Student: The target is a DUF1816 domain-containing protein from Cyanophyceae: MHSTETITEPLELAWWVEIMTVFPRCSYFFGPFMSAEEADRSKAGYIEDLEQEGSQVMFAQVKWCQPPELTIVEHQVFSKG

The starting antibody, numbered sequentially along each chain, is: VH: EVQLVESGGGLVQPGGSLRLSCAASGFPINNVDIHWVRQAPGKGLEWVAGIQVYGGSTYYADSVKGRFTISADTSKNTAYLQMNSLRAEDTAVYYCARASRVRPLTLAYWGQGTLVTVSS VL: DIQMTQSPSSLSASVGDRVTITCRASQDIDNELAWYQQKPGKAPKLLISWASRLQSGVPSRFSGSGSGTDFTLTISSLQPEDFATYYCQQAYSYPLTFGQGTKVEIK

Modelled complex:
Amino acid sequence: MHSTETITEPLELAWWVEIMTVFPRCSYFFGPFMSAEEADRSKAGYIEDLEQEGSQVMFAQVKWCQPPELTIVEHQVFSKG
Amino acid sequence: EVQLVESGGGLVQPGGSLRLSCAASGFPINNVDIHWVRQAPGKGLEWVAGIQVYGGSTYYADSVKGRFTISADTSKNTAYLQMNSLRAEDTAVYYCARASRVRPLTLAYWGQGTLVTVSS
Amino acid sequence: DIQMTQSPSSLSASVGDRVTITCRASQDIDNELAWYQQKPGKAPKLLISWASRLQSGVPSRFSGSGSGTDFTLTISSLQPEDFATYYCQQAYSYPLTFGQGTKVEIK
Repeated sequence: MHSTETITEPLELAWWVEIMTVFPRCSYFFGPFMSAEEADRSKAGYIEDLEQEGSQVMFAQVKWCQPPELTIVEHQVFSKG
Repeated sequence: EVQLVESGGGLVQPGGSLRLSCAASGFPINNVDIHWVRQAPGKGLEWVAGIQVYGGSTYYADSVKGRFTISADTSKNTAYLQMNSLRAEDTAVYYCARASRVRPLTLAYWGQGTLVTVSS
Repeated sequence: DIQMTQSPSSLSASVGDRVTITCRASQDIDNELAWYQQKPGKAPKLLISWASRLQSGVPSRFSGSGSGTDFTLTISSLQPEDFATYYCQQAYSYPLTFGQGTKVEIK
């Protein structure tokens, strides 16, 4: 999602839902959330909607972090096993 | 099952008002985005308004700003489009849609639509 | 606002044909492009999200490709039930904007 503000603004240090998929291999960050509990309640919906568009979710977790970007496309199948 | 059911369409004179409802079932609306998209007879799709129900942020097409208000009532699991100062060019089928949670501006589920006719 | 230009406006093809519809954005939208199918008298149905992600329940003969400004919807072997109007839509920023539609008719 993009607003009229610049895309160069850094993402917040906050609670995020991190989801890693295969086929395609991507890492997603959904948020920011005000609390870990709110992020956790939202996690199932993101999984559902990723699966609706054909992704296979490998793992999902709630994380206090500042993501480098919202979506990271992974080109390496194997990096640190 | 995800469902969206629009209601409130009808015939109205220019300058009149209508309120459209979008009743959602199969999911709570409190953490999804809801949009209204209209289609004039024989024409294409035109986005009208959107609401991020969490947080309450609202967005409008220029053609409706100041005349239309989108809102949601999470206790009724329903979104609304208040349409004021209606014009003939507002005549259309009005659809409500739920965005994908992972693609917030992609419209994953649509209602059946409700017809609004603005005519003398 | 981001303008979306679809081509062609209409086409006719035979059952079994490969059909290609193109969509051009007035600015770079990365992969944030959706395709919808609308049959007469019905609501639009999401076919493809994020330029290439086929939605659950959509037949595999539909595919999407492209990034940046140029996008393509392909139907690999047209079927009678594919008679419909197809719309692209940029999902990059407000306001949401659609292409003008492509009407596909079966010969």

Tutor: Every structure and binding effect here is presumably a reasonable computed guess, not a measurement.

Student: What does mutating heavy alanine 108 to leucine do in CDR-H3?

Tutor: It is predicted to boost binding. Alanine has no steady contact, while leucine's longer side chain reaches target Gln52, which may explain the gain. Elsewhere, heavy Asn31 gains a hydrogen bond to target Ser42, and heavy Pro104 leaves target Met1. This becomes the best design so far.

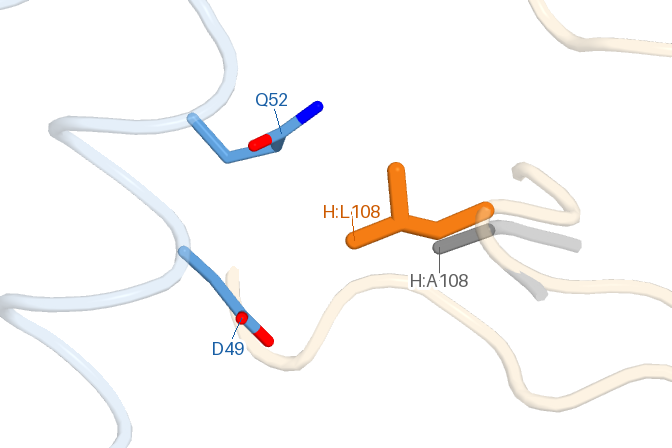
Heavy alanine 108 to leucine near target Asp49 and Gln52, with the old side chain gray, the new orange and target residues blue. Only one of the repeated predictions is pictured each time, with dashes for its possible hydrogen bonds; the text goes by what most predictions agree on, which may be fewer bonds.

Student: And light leucine 54 to arginine, in CDR-L2?

Tutor: Predicted affinity holds steady, so leucine stays. Both residues only graze target Gln52, Glu53 and Gly54, and heavy Asn31 loses its hydrogen bond.

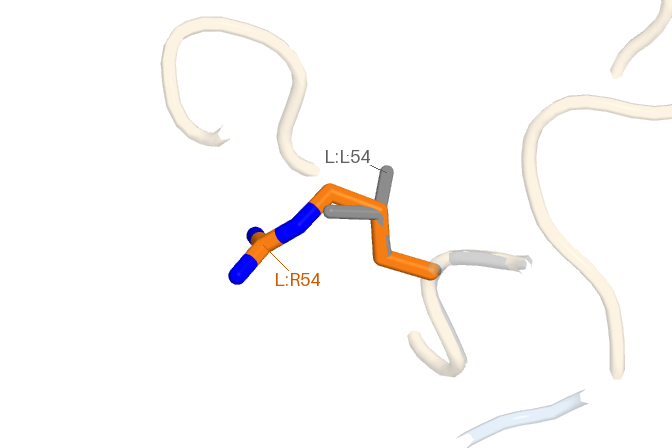
Light leucine 54 to arginine, with no target residue close enough to draw.

Student: What about light leucine 54 to tyrosine?

Tutor: The predicted effect is again neutral. Tyrosine merely brushes target Glu53, so this position seems too peripheral to matter.

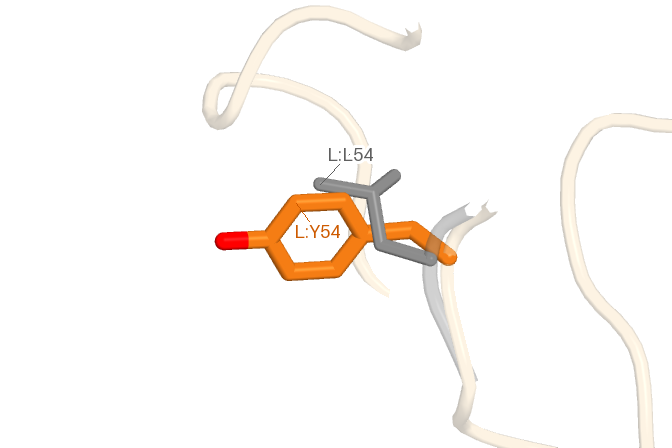
Light leucine 54 to tyrosine, with no target residue nearby.

Student: How does light serine 49 to leucine fare, in the framework?

Tutor: It is predicted to be harmless, but no improvement. A hydrogen bond to target Glu53 gives way to packing against it, perhaps an even trade. Heavy Leu108 and light Gln55 also lose their packing.

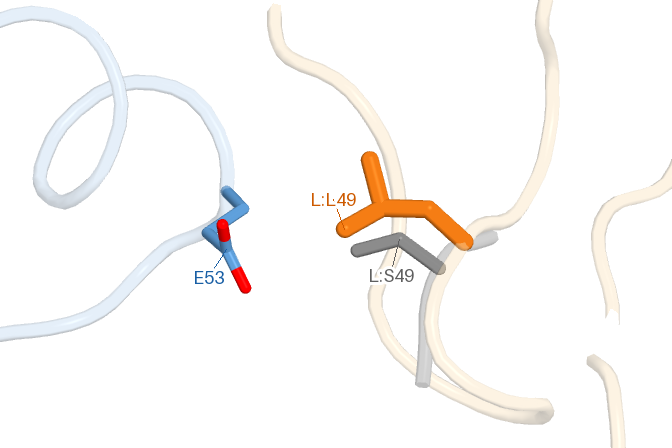
Light serine 49 to leucine beside target Glu53.

Student: And light tyrosine 92 to leucine, in CDR-L3?

Tutor: Predicted binding is about the same. Tyrosine rests against target His2, with a hydrogen bond between their backbones, whereas leucine makes no lasting contact. Heavy Asn31's bond also goes, so these contacts look dispensable.

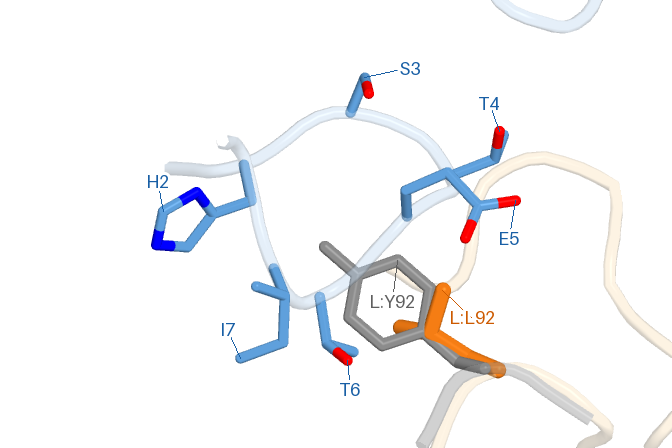
Light tyrosine 92 to leucine near target His2 through Ile7.

Student: Suppose we mutate heavy leucine 108 to phenylalanine?

Tutor: Predicted affinity hardly moves. The ring keeps target Gln52 and adds Asp49, while heavy Asn31's bond drops out. Extra bulk apparently brings no net benefit, and leucine remains.

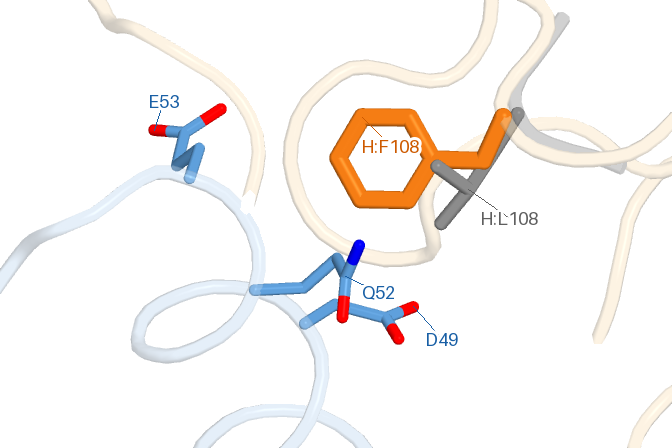
Heavy leucine 108 to phenylalanine near target Asp49, Gln52 and Glu53.

Student: What happens with heavy tyrosine 54 to aspartate, in CDR-H2?

Tutor: The predicted effect is neutral, and tyrosine stays. It packs against target Glu38 and hydrogen-bonds to it, whereas aspartate puts a like charge nearby, and heavy Asn31's bond disappears. The contacts don't explain this tolerance.

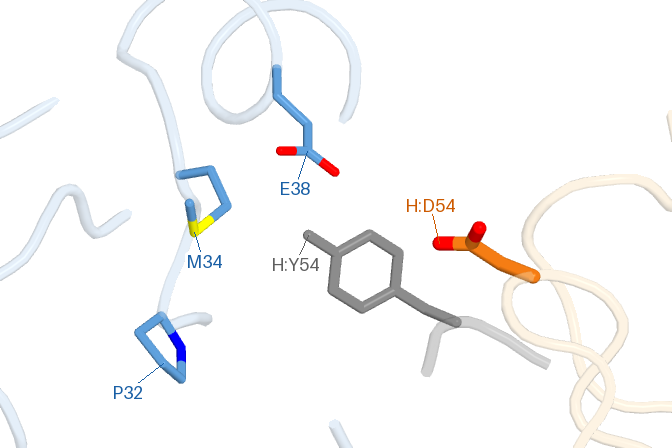
Heavy tyrosine 54 to aspartate near target Pro32, Met34 and Glu38.

Student: And heavy arginine 103 to threonine, in CDR-H3?

Tutor: That is predicted to impair binding. Arginine forms a salt bridge with target Glu53 and a hydrogen bond to Tyr28. Short, uncharged threonine only hydrogen-bonds to Glu53. New contacts from heavy Ser100 to Glu53 and heavy Leu108 to target Asp49 apparently cannot compensate.

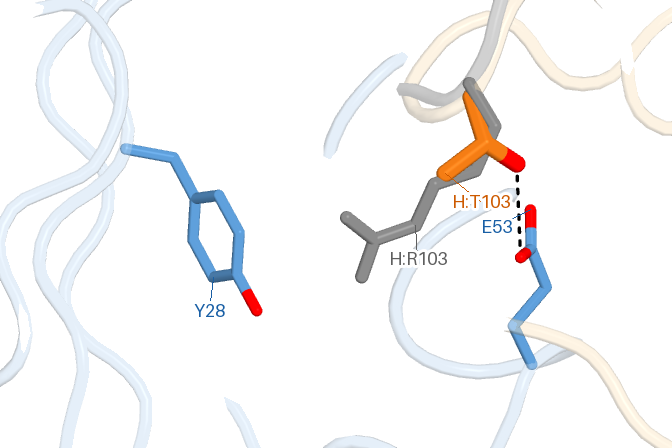
Heavy arginine 103 to threonine beside target Tyr28 and Glu53.

Student: What about heavy glycine 55 to tyrosine, in CDR-H2?

Tutor: Predicted affinity rises. Glycine has no stable contact, but tyrosine lies against target Pro32 and hydrogen-bonds to the backbone of Gly31 and Pro32. Neighboring heavy Tyr54 now also packs against target Phe33 and bonds to Met34's backbone. The rings seem to grip this loop together, and the mutant, retaining heavy Leu108, becomes the best design so far.

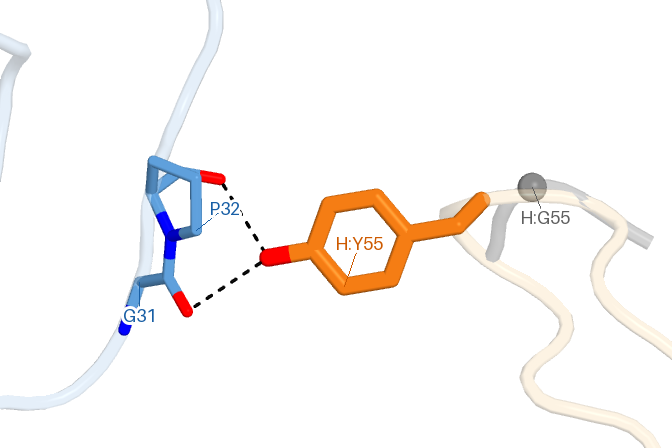
Heavy glycine 55 to tyrosine beside target Gly31 and Pro32.

Student: What does heavy arginine 103 to threonine do on this background?

Tutor: It is predicted to diminish binding sharply. Again only a hydrogen bond to target Glu53 remains. Light Ser49 also loses Glu53, and light Trp50 leaves target Cys26 and Thr71, suggesting that arginine helps seat the light chain too.

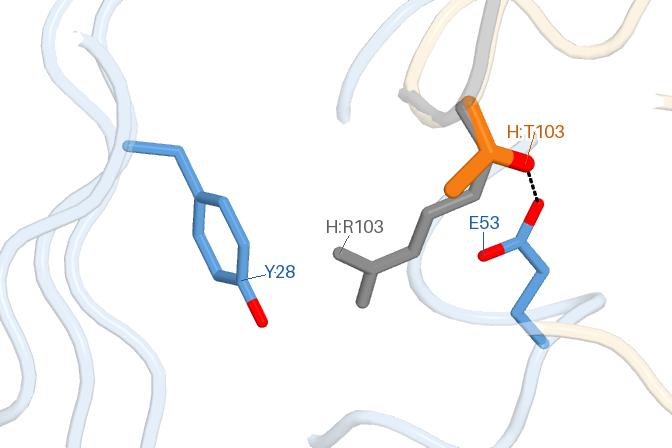
Heavy arginine 103 to threonine, with target Tyr28 and Glu53.

Student: And heavy tyrosine 54 to histidine?

Tutor: The predicted effect is negative. The smaller ring still hydrogen-bonds to target Glu38, but loses the packing on Phe33 and Glu38 and the bond to Met34. Aspartate was tolerated before heavy Tyr55 arrived, so Tyr54 may matter mainly once it engages that loop.

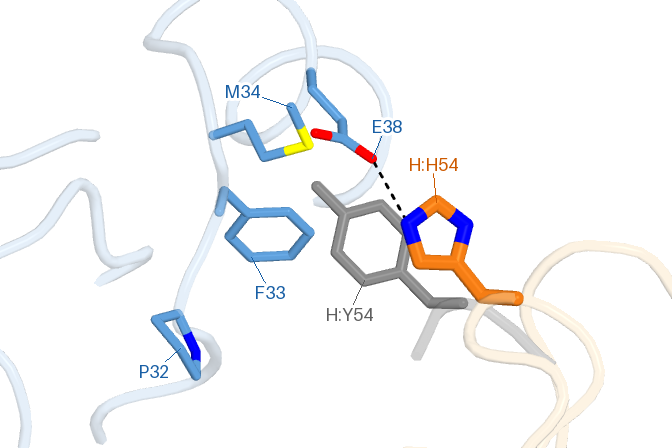
Heavy tyrosine 54 to histidine near target Pro32, Phe33, Met34 and Glu38.

Student: How about heavy leucine 108 to threonine?

Tutor: It is predicted to be harmless, without displacing leucine. Threonine loses the packing on target Gln52, but heavy Tyr109 gains a hydrogen bond to that residue, possibly making up for it.

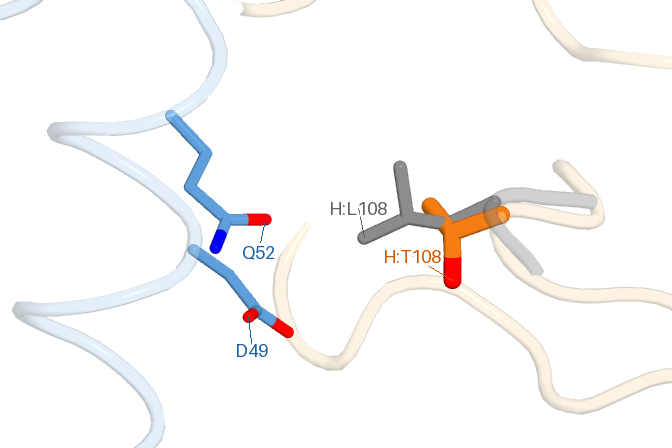
Heavy leucine 108 to threonine near target Asp49 and Gln52.

Student: And heavy valine 102 to proline, in CDR-H3?

Tutor: Predicted affinity falls steeply. Valine nestles against target Phe30, Asp49 and Leu50, a largely hydrophobic patch. Proline might distort the antibody loop, but the mutant cannot be placed reliably on the target, so the cause is uncertain.

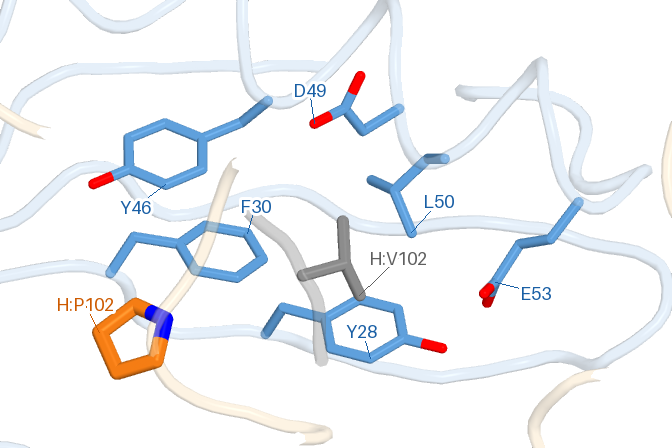
Heavy valine 102 to proline, laid onto the earlier pose near target Phe30, Asp49 and Leu50.

Student: What does light tyrosine 92 to aspartate do?

Tutor: Predicted binding is essentially unchanged, so tyrosine stays. In this design neither residue holds a steady contact, which fits the earlier tolerance of leucine.

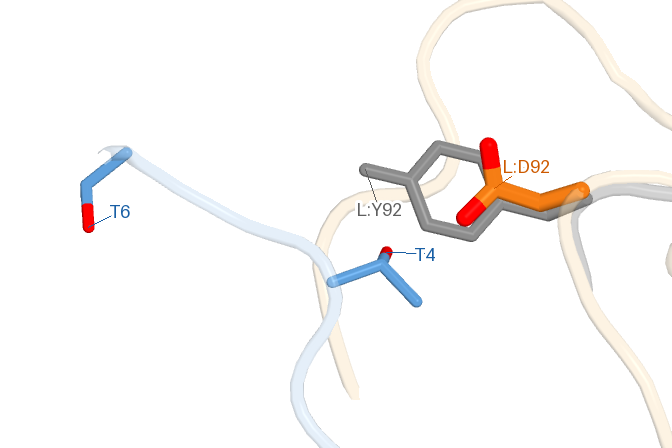
Light tyrosine 92 to aspartate near target Thr4 and Thr6.

Student: And light arginine 53 to aspartate, in CDR-L2?

Tutor: It is predicted to be harmful. Arginine packs against target Pro24 and Glu53 and hydrogen-bonds to the backbone of Phe23, Glu53 and Gly54. Aspartate keeps none of this, and the antibody sits differently. A short, negative side chain probably suits neither these backbone oxygens nor the acidic surroundings.

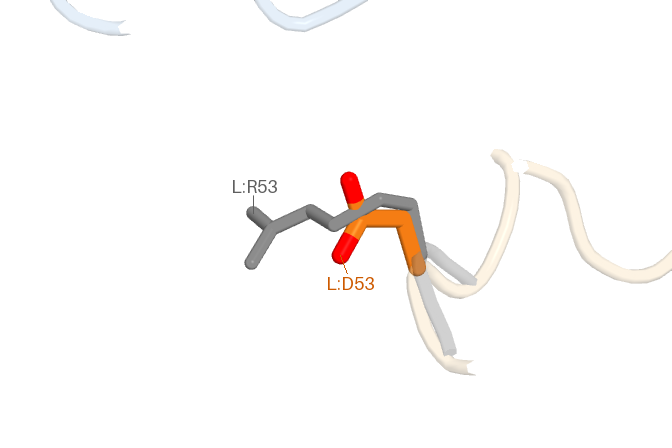
Light arginine 53 to aspartate, with the old binder laid onto the new pose and no target residue close enough to draw.

Student: Which design is best overall?

Tutor: The one combining heavy alanine 108 to leucine and heavy glycine 55 to tyrosine. It is predicted to bind far better than the start, with a moderately confident interface: VH: EVQLVESGGGLVQPGGSLRLSCAASGFPINNVDIHWVRQAPGKGLEWVAGIQVYYGSTYYADSVKGRFTISADTSKNTAYLQMNSLRAEDTAVYYCARASRVRPLTLLYWGQGTLVTVSS VL: DIQMTQSPSSLSASVGDRVTITCRASQDIDNELAWYQQKPGKAPKLLISWASRLQSGVPSRFSGSGSGTDFTLTISSLQPEDFATYYCQQAYSYPLTFGQGTKVEIK

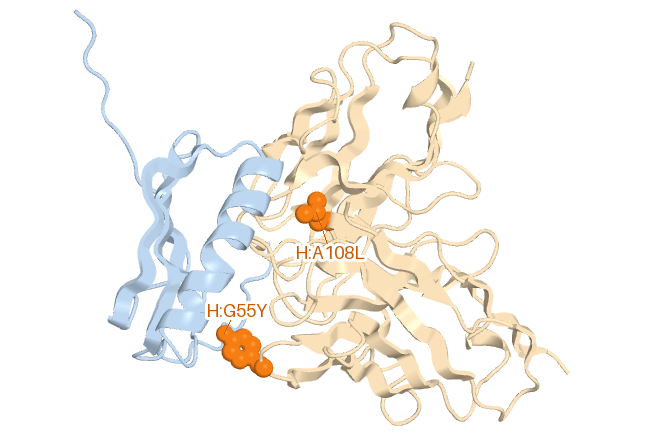
The final complex, with the target pale blue, the antibody pale orange and the mutated side chains as orange spheres.

Student: So what does this target want from a binder?

Tutor: The predictions favor long, positive side chains around its acidic helix: heavy Arg103 and light Arg53 at target Glu53. Heavy Arg98 and Arg101 also form salt bridges with target Asp49, and Arg101 with Glu48, though neither was mutated.

They also favor hydrophobic heavy Val102 against target Phe30 and Leu50, and tyrosines at heavy 54 and 55 along the target loop from Gly31 to Met34. At heavy 108, near target Gln52, leucine is preferred to alanine, with phenylalanine or threonine comparable. Light 49, 54 and 92 tolerate the substitutions tried, without gain.

They argue against threonine at heavy 103, proline at heavy 102, aspartate at light 53 and, with heavy Tyr55 present, histidine at heavy 54.